# Designing a minibinder for a WYL domain-containing protein

The target is a WYL domain-containing protein from Eubacteriales.

Target sequence: MQSTIDCRNVPLPDLSNEKIFPGWIRVRALLASDMKWRLVEEFGPRCFTEADDGRLLFMADYTDMDNLVSWLLTLGAEAEVLEPEEVRNRIRKIAGELEKIYRS

Starting binder sequence: SSVREEFIRFLRRFLASEDDKDLEEKKRRAISYVKMLGFPETLAGQIRNMSAKHFRKFSRNMLKYLEQ

A model of the two together, with the target as the first chain:
């Protein structure tokens, strides 16, 4: 069955080990255990592992920082980014700006 | 491959239009292509959550990658 190799059957590139886009960000985040259904619905059951305390370790290579941050903000305090520090800092800055807006 | 070439044609057609009508249908098609091409499974979720602006940026980057 692997009987023909011609231009119409050129194997697809190996995409598993390379960053596909400039600016890919490998993110690791801990999510509250009650977020499991949401992760399964949005990303499928293989996007996280369960930590001993029941929290969910989400791991993904994200194609765009702004898209990642947007998604993280929808989770609110149910998620803490562990890595990279760049994303943690971005979330902290936004939280500070929001605190200022809603102070009073 | 024919899937790769189909995805390239889809992306070119999408990017040639400034119309974001039927964005969610276009996202579903892109998700189907990335699954068939073996991209990381989390990419589908990322695409689902994209704004139109993010999806256009993604589409441009993907097209550039595929045409290499």

Every structure and effect described here comes from computational prediction rather than measurement.

## Across the binding face

What is the predicted binding outcome of editing the starting binder, the first template, with p.Pro40Val, p.His54Trp and p.Tyr65Phe? A reduction. In helix 4, Trp54 still lies against target Asp66 and Asn67, and Phe65 against target Ile20. The loop's Pro40 grazed Ile20, whereas Val40 has no consistent partner. These small differences do not explain the decline.

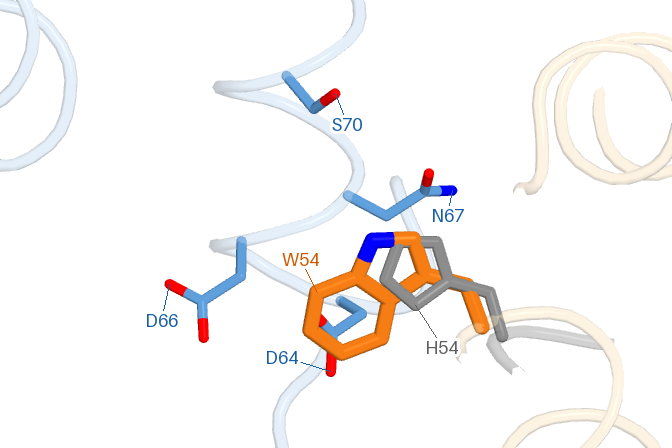
The p.His54Trp edit beside target Asp66 and Asn67, with the old side chain gray, the new one orange and target residues blue. The close-ups each come from a single predicted structure, whose polar contacts are dashed; the text follows the consensus of the predictions, so the two can differ.

If p.Glu41Lys, p.Asn49Met and p.Phe58Gly were made, would you expect a stronger or weaker binder? Much weaker, with no reliable placement on the target. Lys41 reverses a charge that paired with target Arg46, Met49 gives up a hydrogen bond to target Glu42, and Gly58 removes a ring resting on target Phe21. Any of these could contribute.

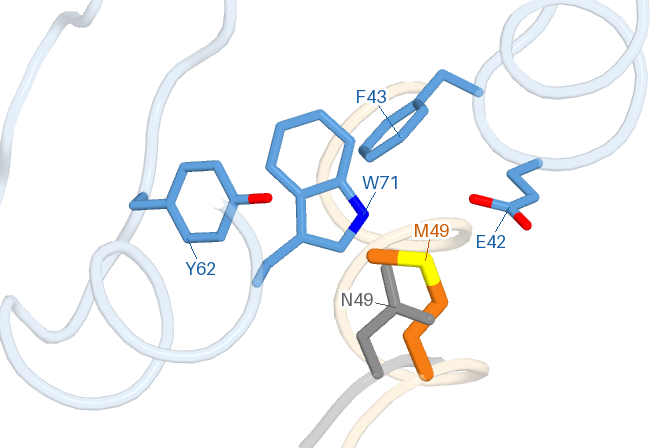
The p.Asn49Met edit near target Glu42 and Trp71.

Do p.Thr42Tyr, p.Gln46Phe and p.Lys57Arg weaken or strengthen predicted binding? They weaken it greatly, leaving the complex uncertain. In helix 3, Thr42 fitted against target Phe43, Cys47 and Ala60, while Gln46 hydrogen-bonded to the backbone of target Asp61 and Thr63. Rings may crowd both sites, although Arg57 could in principle preserve the salt bridge to target Asp64.

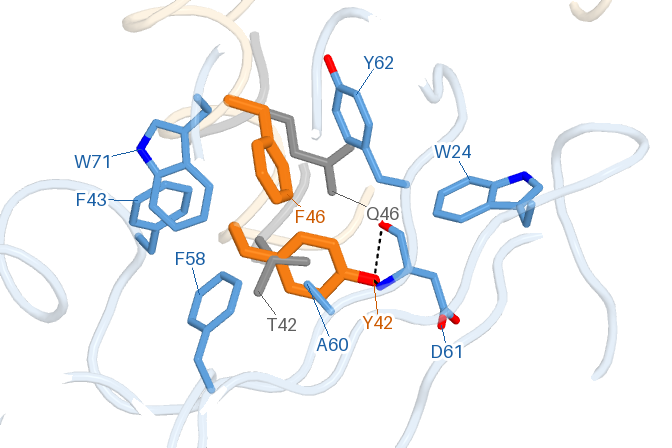
The p.Gln46Phe and p.Thr42Tyr edits near target Phe43, Ala60 and Tyr62.

In a word or two, what is the expected binding consequence of p.Phe39Glu, p.Gln46Thr and p.Arg48Gly? Steep decline. No dependable arrangement emerges. Glu39 puts charge where a ring met target Ile20, Thr46 is probably too short for glutamine's hydrogen bonds, and Gly48 cannot reproduce arginine's bond to the target Glu42 backbone.

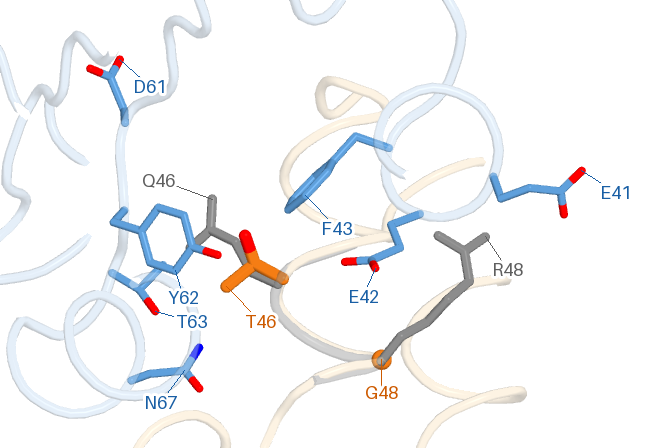
The p.Gln46Thr and p.Arg48Gly edits, overlaid on the earlier pose, near target Glu42, Asp61 and Thr63.

Would a variant with p.Gln46Arg, p.Met50Gln and p.Met62Gly be expected to bind less well than the template? Yes, far weaker binding is predicted, and its placement is unresolved. Arg46 replaces a neutral amide with a longer, charged group, and Gly62 removes the side chain that met target Phe21. Met50, in a loop, only brushed target Thr63 and Asn67.

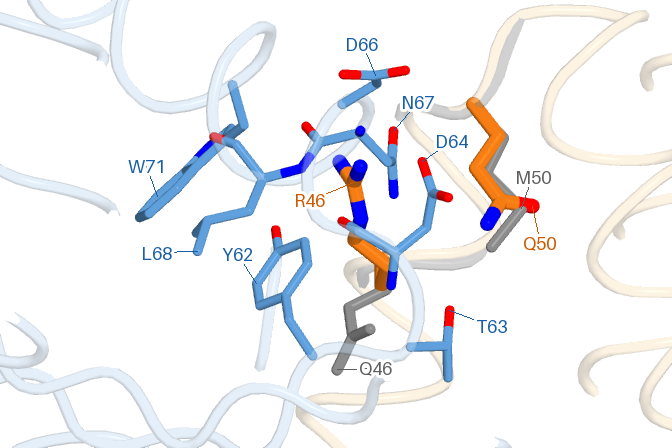
The p.Gln46Arg and p.Met50Gln edits, overlaid on the earlier pose, near target Tyr62, Thr63 and Asn67.

## Helix 4 and the neighbouring helix 3

How would you predict p.His54Asn to affect complex formation? It is predicted to leave it essentially unaffected. His54 leaned on target Asp66 and Asn67, while the smaller asparagine just skims them and Ser70. This contact appears to contribute little, and the template keeps histidine.

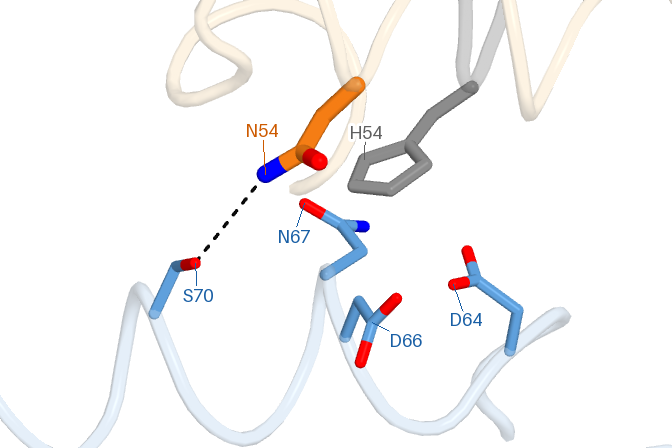
The p.His54Asn edit beside target Asp66, Asn67 and Ser70.

What binding outcome is predicted for p.Thr42Ala, p.Leu43Arg and p.Asn49Arg? A large reduction, without a trustworthy model of the complex. Ala42 offers less surface to target Phe43, Cys47 and Ala60. Arginines replace Leu43, which grazed target Thr63, and Asn49, which bonded to target Glu42. Lost packing and added bulk are both plausible causes.

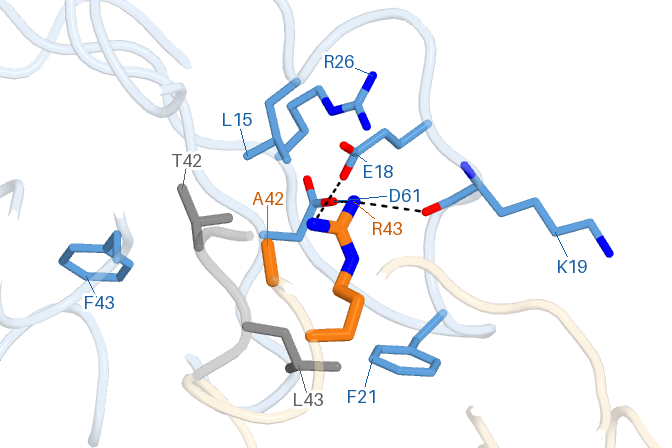
The p.Leu43Arg and p.Thr42Ala edits near target Phe21, Phe43 and Asp61.

With p.Met62Phe, would you expect a stronger or weaker binder? Neither; it is comparable to before. Met62 rested on target Phe21, whereas Phe62 lightly touches target Trp24 as the binder shifts. A different hydrophobic side chain seems tolerable here, but the edit is not kept.

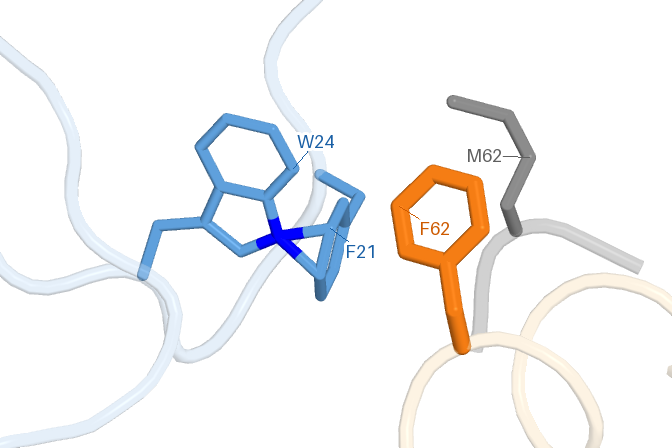
The p.Met62Phe edit beside target Phe21 and Trp24.

Does p.Tyr65Lys weaken or strengthen modelled binding? It strengthens it, and this variant becomes the template. Tyr65 lay against target Ile20. Lys65 instead lies along target Phe21 and hydrogen-bonds to the backbone of target Pro22, plausibly because lysine combines a hydrocarbon stem with a donor at its tip.

The binder also shifts, so its Gly38 forms a backbone hydrogen bond with target Lys19 and its Phe39 packs against that residue. The predicted gain comes despite binder Arg4 approaching the similarly charged Lys19.

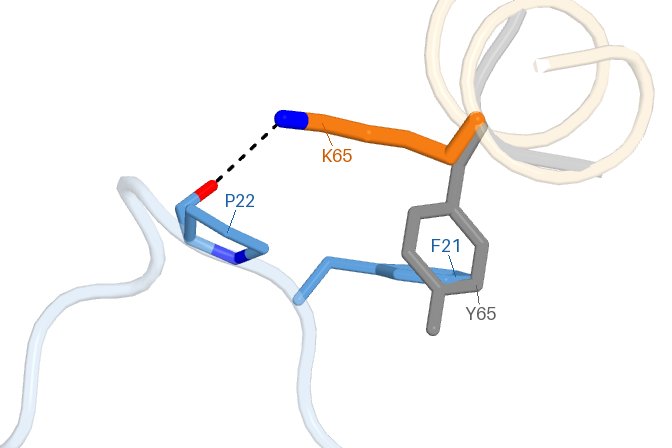
The p.Tyr65Lys edit beside target Phe21 and Pro22, with the old binder overlaid on the new pose.

## The middle of helix 3

Briefly, what binding consequence is expected from p.Leu37Gln, p.Gln46Leu and p.Asn49Ala? Sharp decline. The binder has no convincing position. Leu46 cannot make glutamine's hydrogen bond to the target Asp61 backbone, nor Ala49 asparagine's to target Glu42. Leu37, in helix 2, had only marginal contact with target Lys19.

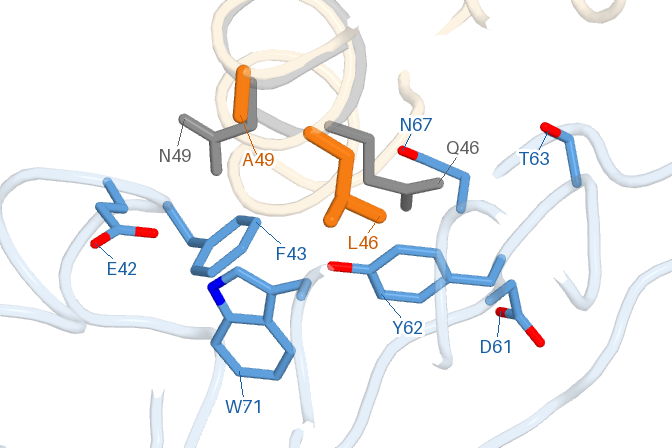
The p.Gln46Leu and p.Asn49Ala edits, overlaid on the earlier pose, near target Glu42, Asp61 and Tyr62.

Is poorer binding than the template's expected from p.Gly45Ala, p.Gln46Phe and p.Arg48Glu? Yes, far poorer binding is predicted, and the docking is doubtful. Ala45 adds a methyl group where glycine skirted target Glu42 and Phe43. Phe46 removes the hydrogen-bonding amide, and Glu48 puts negative charge where arginine bonded to the backbone of the acidic target Glu42.

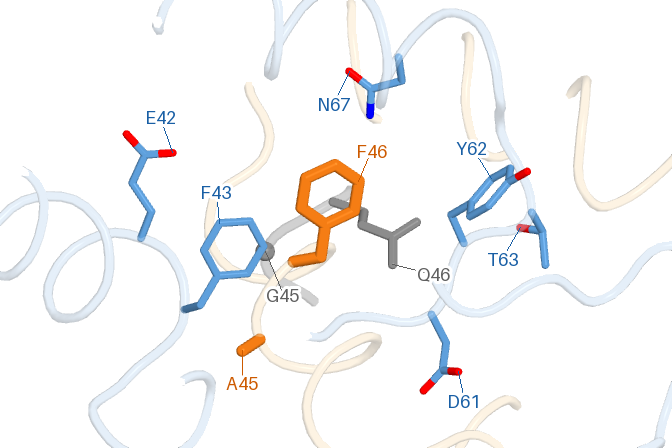
The p.Gln46Phe and p.Gly45Ala edits near target Glu42, Phe43 and Tyr62.

What do you predict p.Asn49Phe, p.His54Asn and p.Met62Phe do to complex formation? It is predicted to be favoured, and all three edits enter the template. Position 49 trades its hydrogen bond to target Glu42 for packing against Ser70, Trp71 and Thr74 on a target helix, a surface that plausibly suits a ring. Asn54 loosens contact with target Asn67, and Phe62 meets target Phe21 and Trp24 as methionine did.

Binder Gln46 also regains its bond to the target Thr63 backbone, and binder Arg4 no longer sits near target Lys19. The edits at 54 and 62 were each neutral on the starting binder, which hints at Phe49 as the cause, but it is never tested alone.

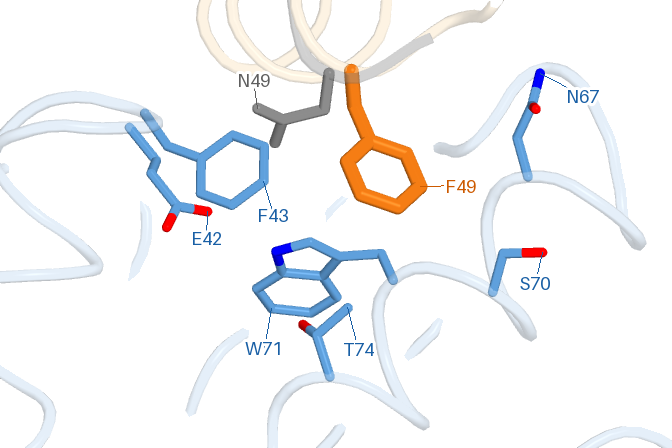
The p.Asn49Phe edit beside target Ser70, Trp71 and Thr74.

## Contacts around the target's Lys19 loop and nearby helix 3

What is the predicted binding outcome of p.Lys65Gly? A large reduction. Glycine loses the hydrogen bond to target Pro22 and scarcely reaches target Phe21. The binder moves, its Gly38 and Phe39 leave target Lys19, and Phe39 also leaves target Trp24. New contacts with target Leu15, Cys47 and Asn67 do not compensate, suggesting that Lys65 helps hold the whole arrangement.

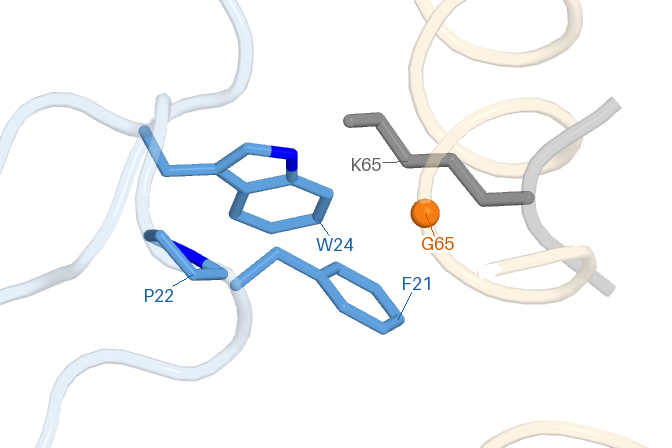
The p.Lys65Gly edit near target Phe21, Pro22 and Trp24.

If p.Phe39Tyr were made, would the predicted binder be stronger or weaker? Weaker. Tyrosine keeps target Lys19 and Phe21 but loses Trp24. Binder Gly38 and Glu41 lose hydrogen bonds to target Lys19 and Glu18, and Pro40 leaves target Ile20, although binder Leu37 and Pro40 gain contacts with Lys19. The added hydroxyl may unsettle this loop's fit.

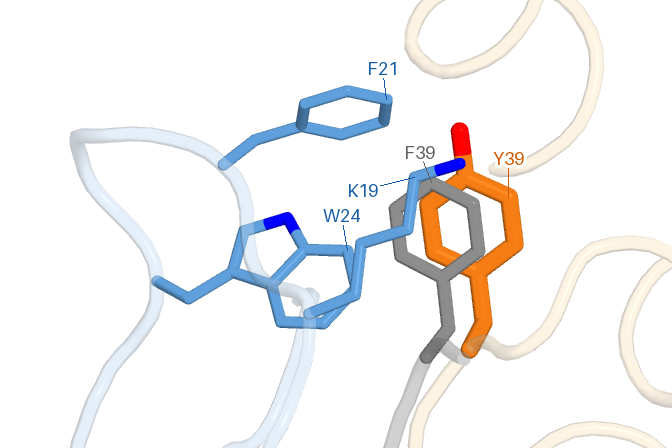
The p.Phe39Tyr edit beside target Lys19, Phe21 and Trp24.

Do p.Leu43Glu, p.Phe49Ser and p.Lys65Arg weaken or strengthen expected binding? They weaken it severely, and no credible complex results. Glu43 brings charge to a site bordering target Trp24 and Thr63, Ser49 removes the ring lying on target Trp71, and Arg65 reshapes the group that reached target Pro22. This round cannot separate their effects.

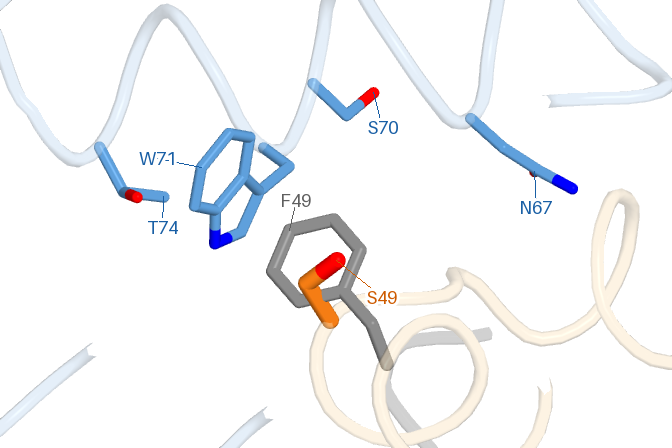
The p.Phe49Ser edit near target Ser70, Trp71 and Thr74.

In a word or two, what is the predicted binding consequence of p.Pro40Phe? Major decline. Proline nestled among target Glu18, Ile20 and Trp24, whereas with phenylalanine the binder cannot be placed reliably. The ring is probably too large for this spot.

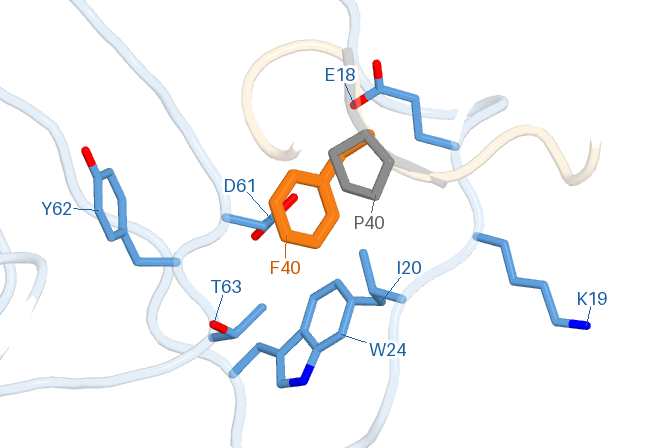
The p.Pro40Phe edit, overlaid on the earlier pose, near target Glu18, Ile20 and Trp24.

Would the p.Gly45Asp variant be expected to bind less well than the template? Yes, much weaker binding is predicted. Glycine sat just beside target Glu42 and Phe43, while aspartate has no consistent contact and the binder docks differently. Crowding, repulsion from Glu42, or both may be responsible.

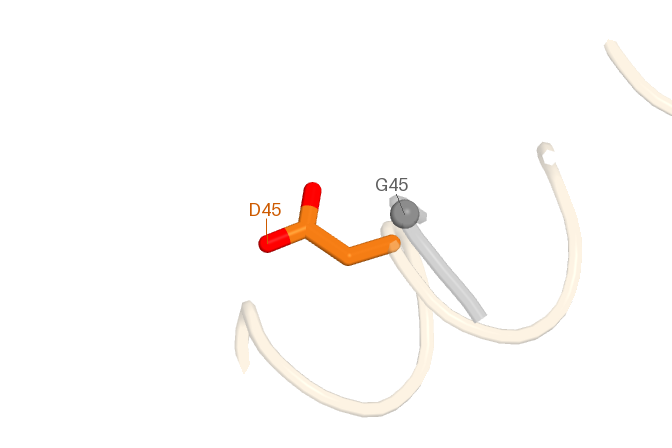
The p.Gly45Asp edit, with the old binder overlaid on the new pose and no target residue close enough to draw.

What effect would you predict for p.Pro40Ala on complex formation? It is predicted to stay about the same, and the template keeps proline. Alanine gives up target Ile20 and Trp24 but retains Glu18 and gains a backbone hydrogen bond with target Lys19. Binder Phe39 loses target Trp24 too, so that contact seems dispensable. Small size may matter more at position 40 than proline's rigidity.

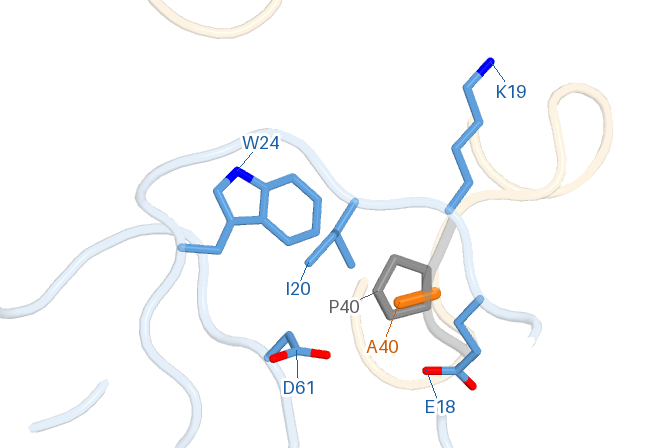
The p.Pro40Ala edit beside target Glu18, Lys19 and Ile20.

## The whole interface

The best design carries p.Asn49Phe, p.His54Asn, p.Met62Phe and p.Tyr65Lys. It is predicted to bind far better than the starting binder, with a confidently modelled interface.

Final binder sequence: SSVREEFIRFLRRFLASEDDKDLEEKKRRAISYVKMLGFPETLAGQIRFMSAKNFRKFSRNFLKKLEQ

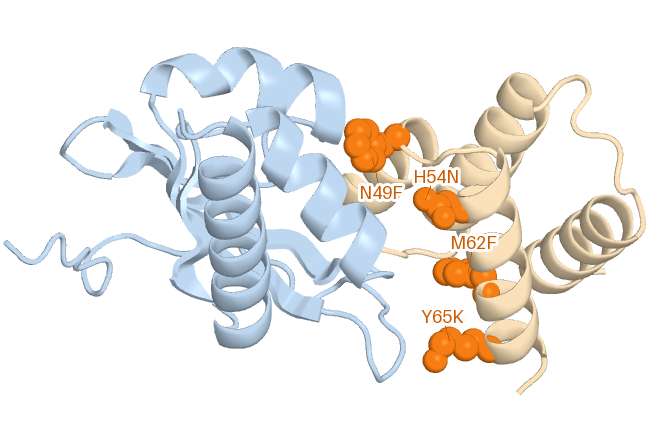
The final complex, with the target pale blue, the binder pale orange and side chains that differ from the start as orange spheres.

Against the target loop holding Lys19, Phe21 and Trp24, the predictions favour phenylalanine over tyrosine at binder position 39, proline or alanine at 40, and methionine or phenylalanine at 62. At 65 they prefer lysine, which packs and reaches the target Pro22 backbone, to tyrosine or glycine.

In helix 3, they favour Gly45 beside target Glu42, compact Thr42 against target Phe43 and Ala60, Gln46 bonding to the target Asp61 and Thr63 backbone, and Phe49 on target Trp71. Binder Glu41 and Lys57 supply salt bridges to target Arg46 and Asp64, and binder Phe58 rests on target Thr63. Apart from Gly45, these choices rest on modelled contacts and combined edits. Position 54 accepts histidine or asparagine.

The clearest things to avoid are a bulky ring at 40, aspartate at 45 and removing the side chain at 65. Replacing Gln46 also looks risky, since every variant that did so is predicted to bind far worse, though always alongside other edits.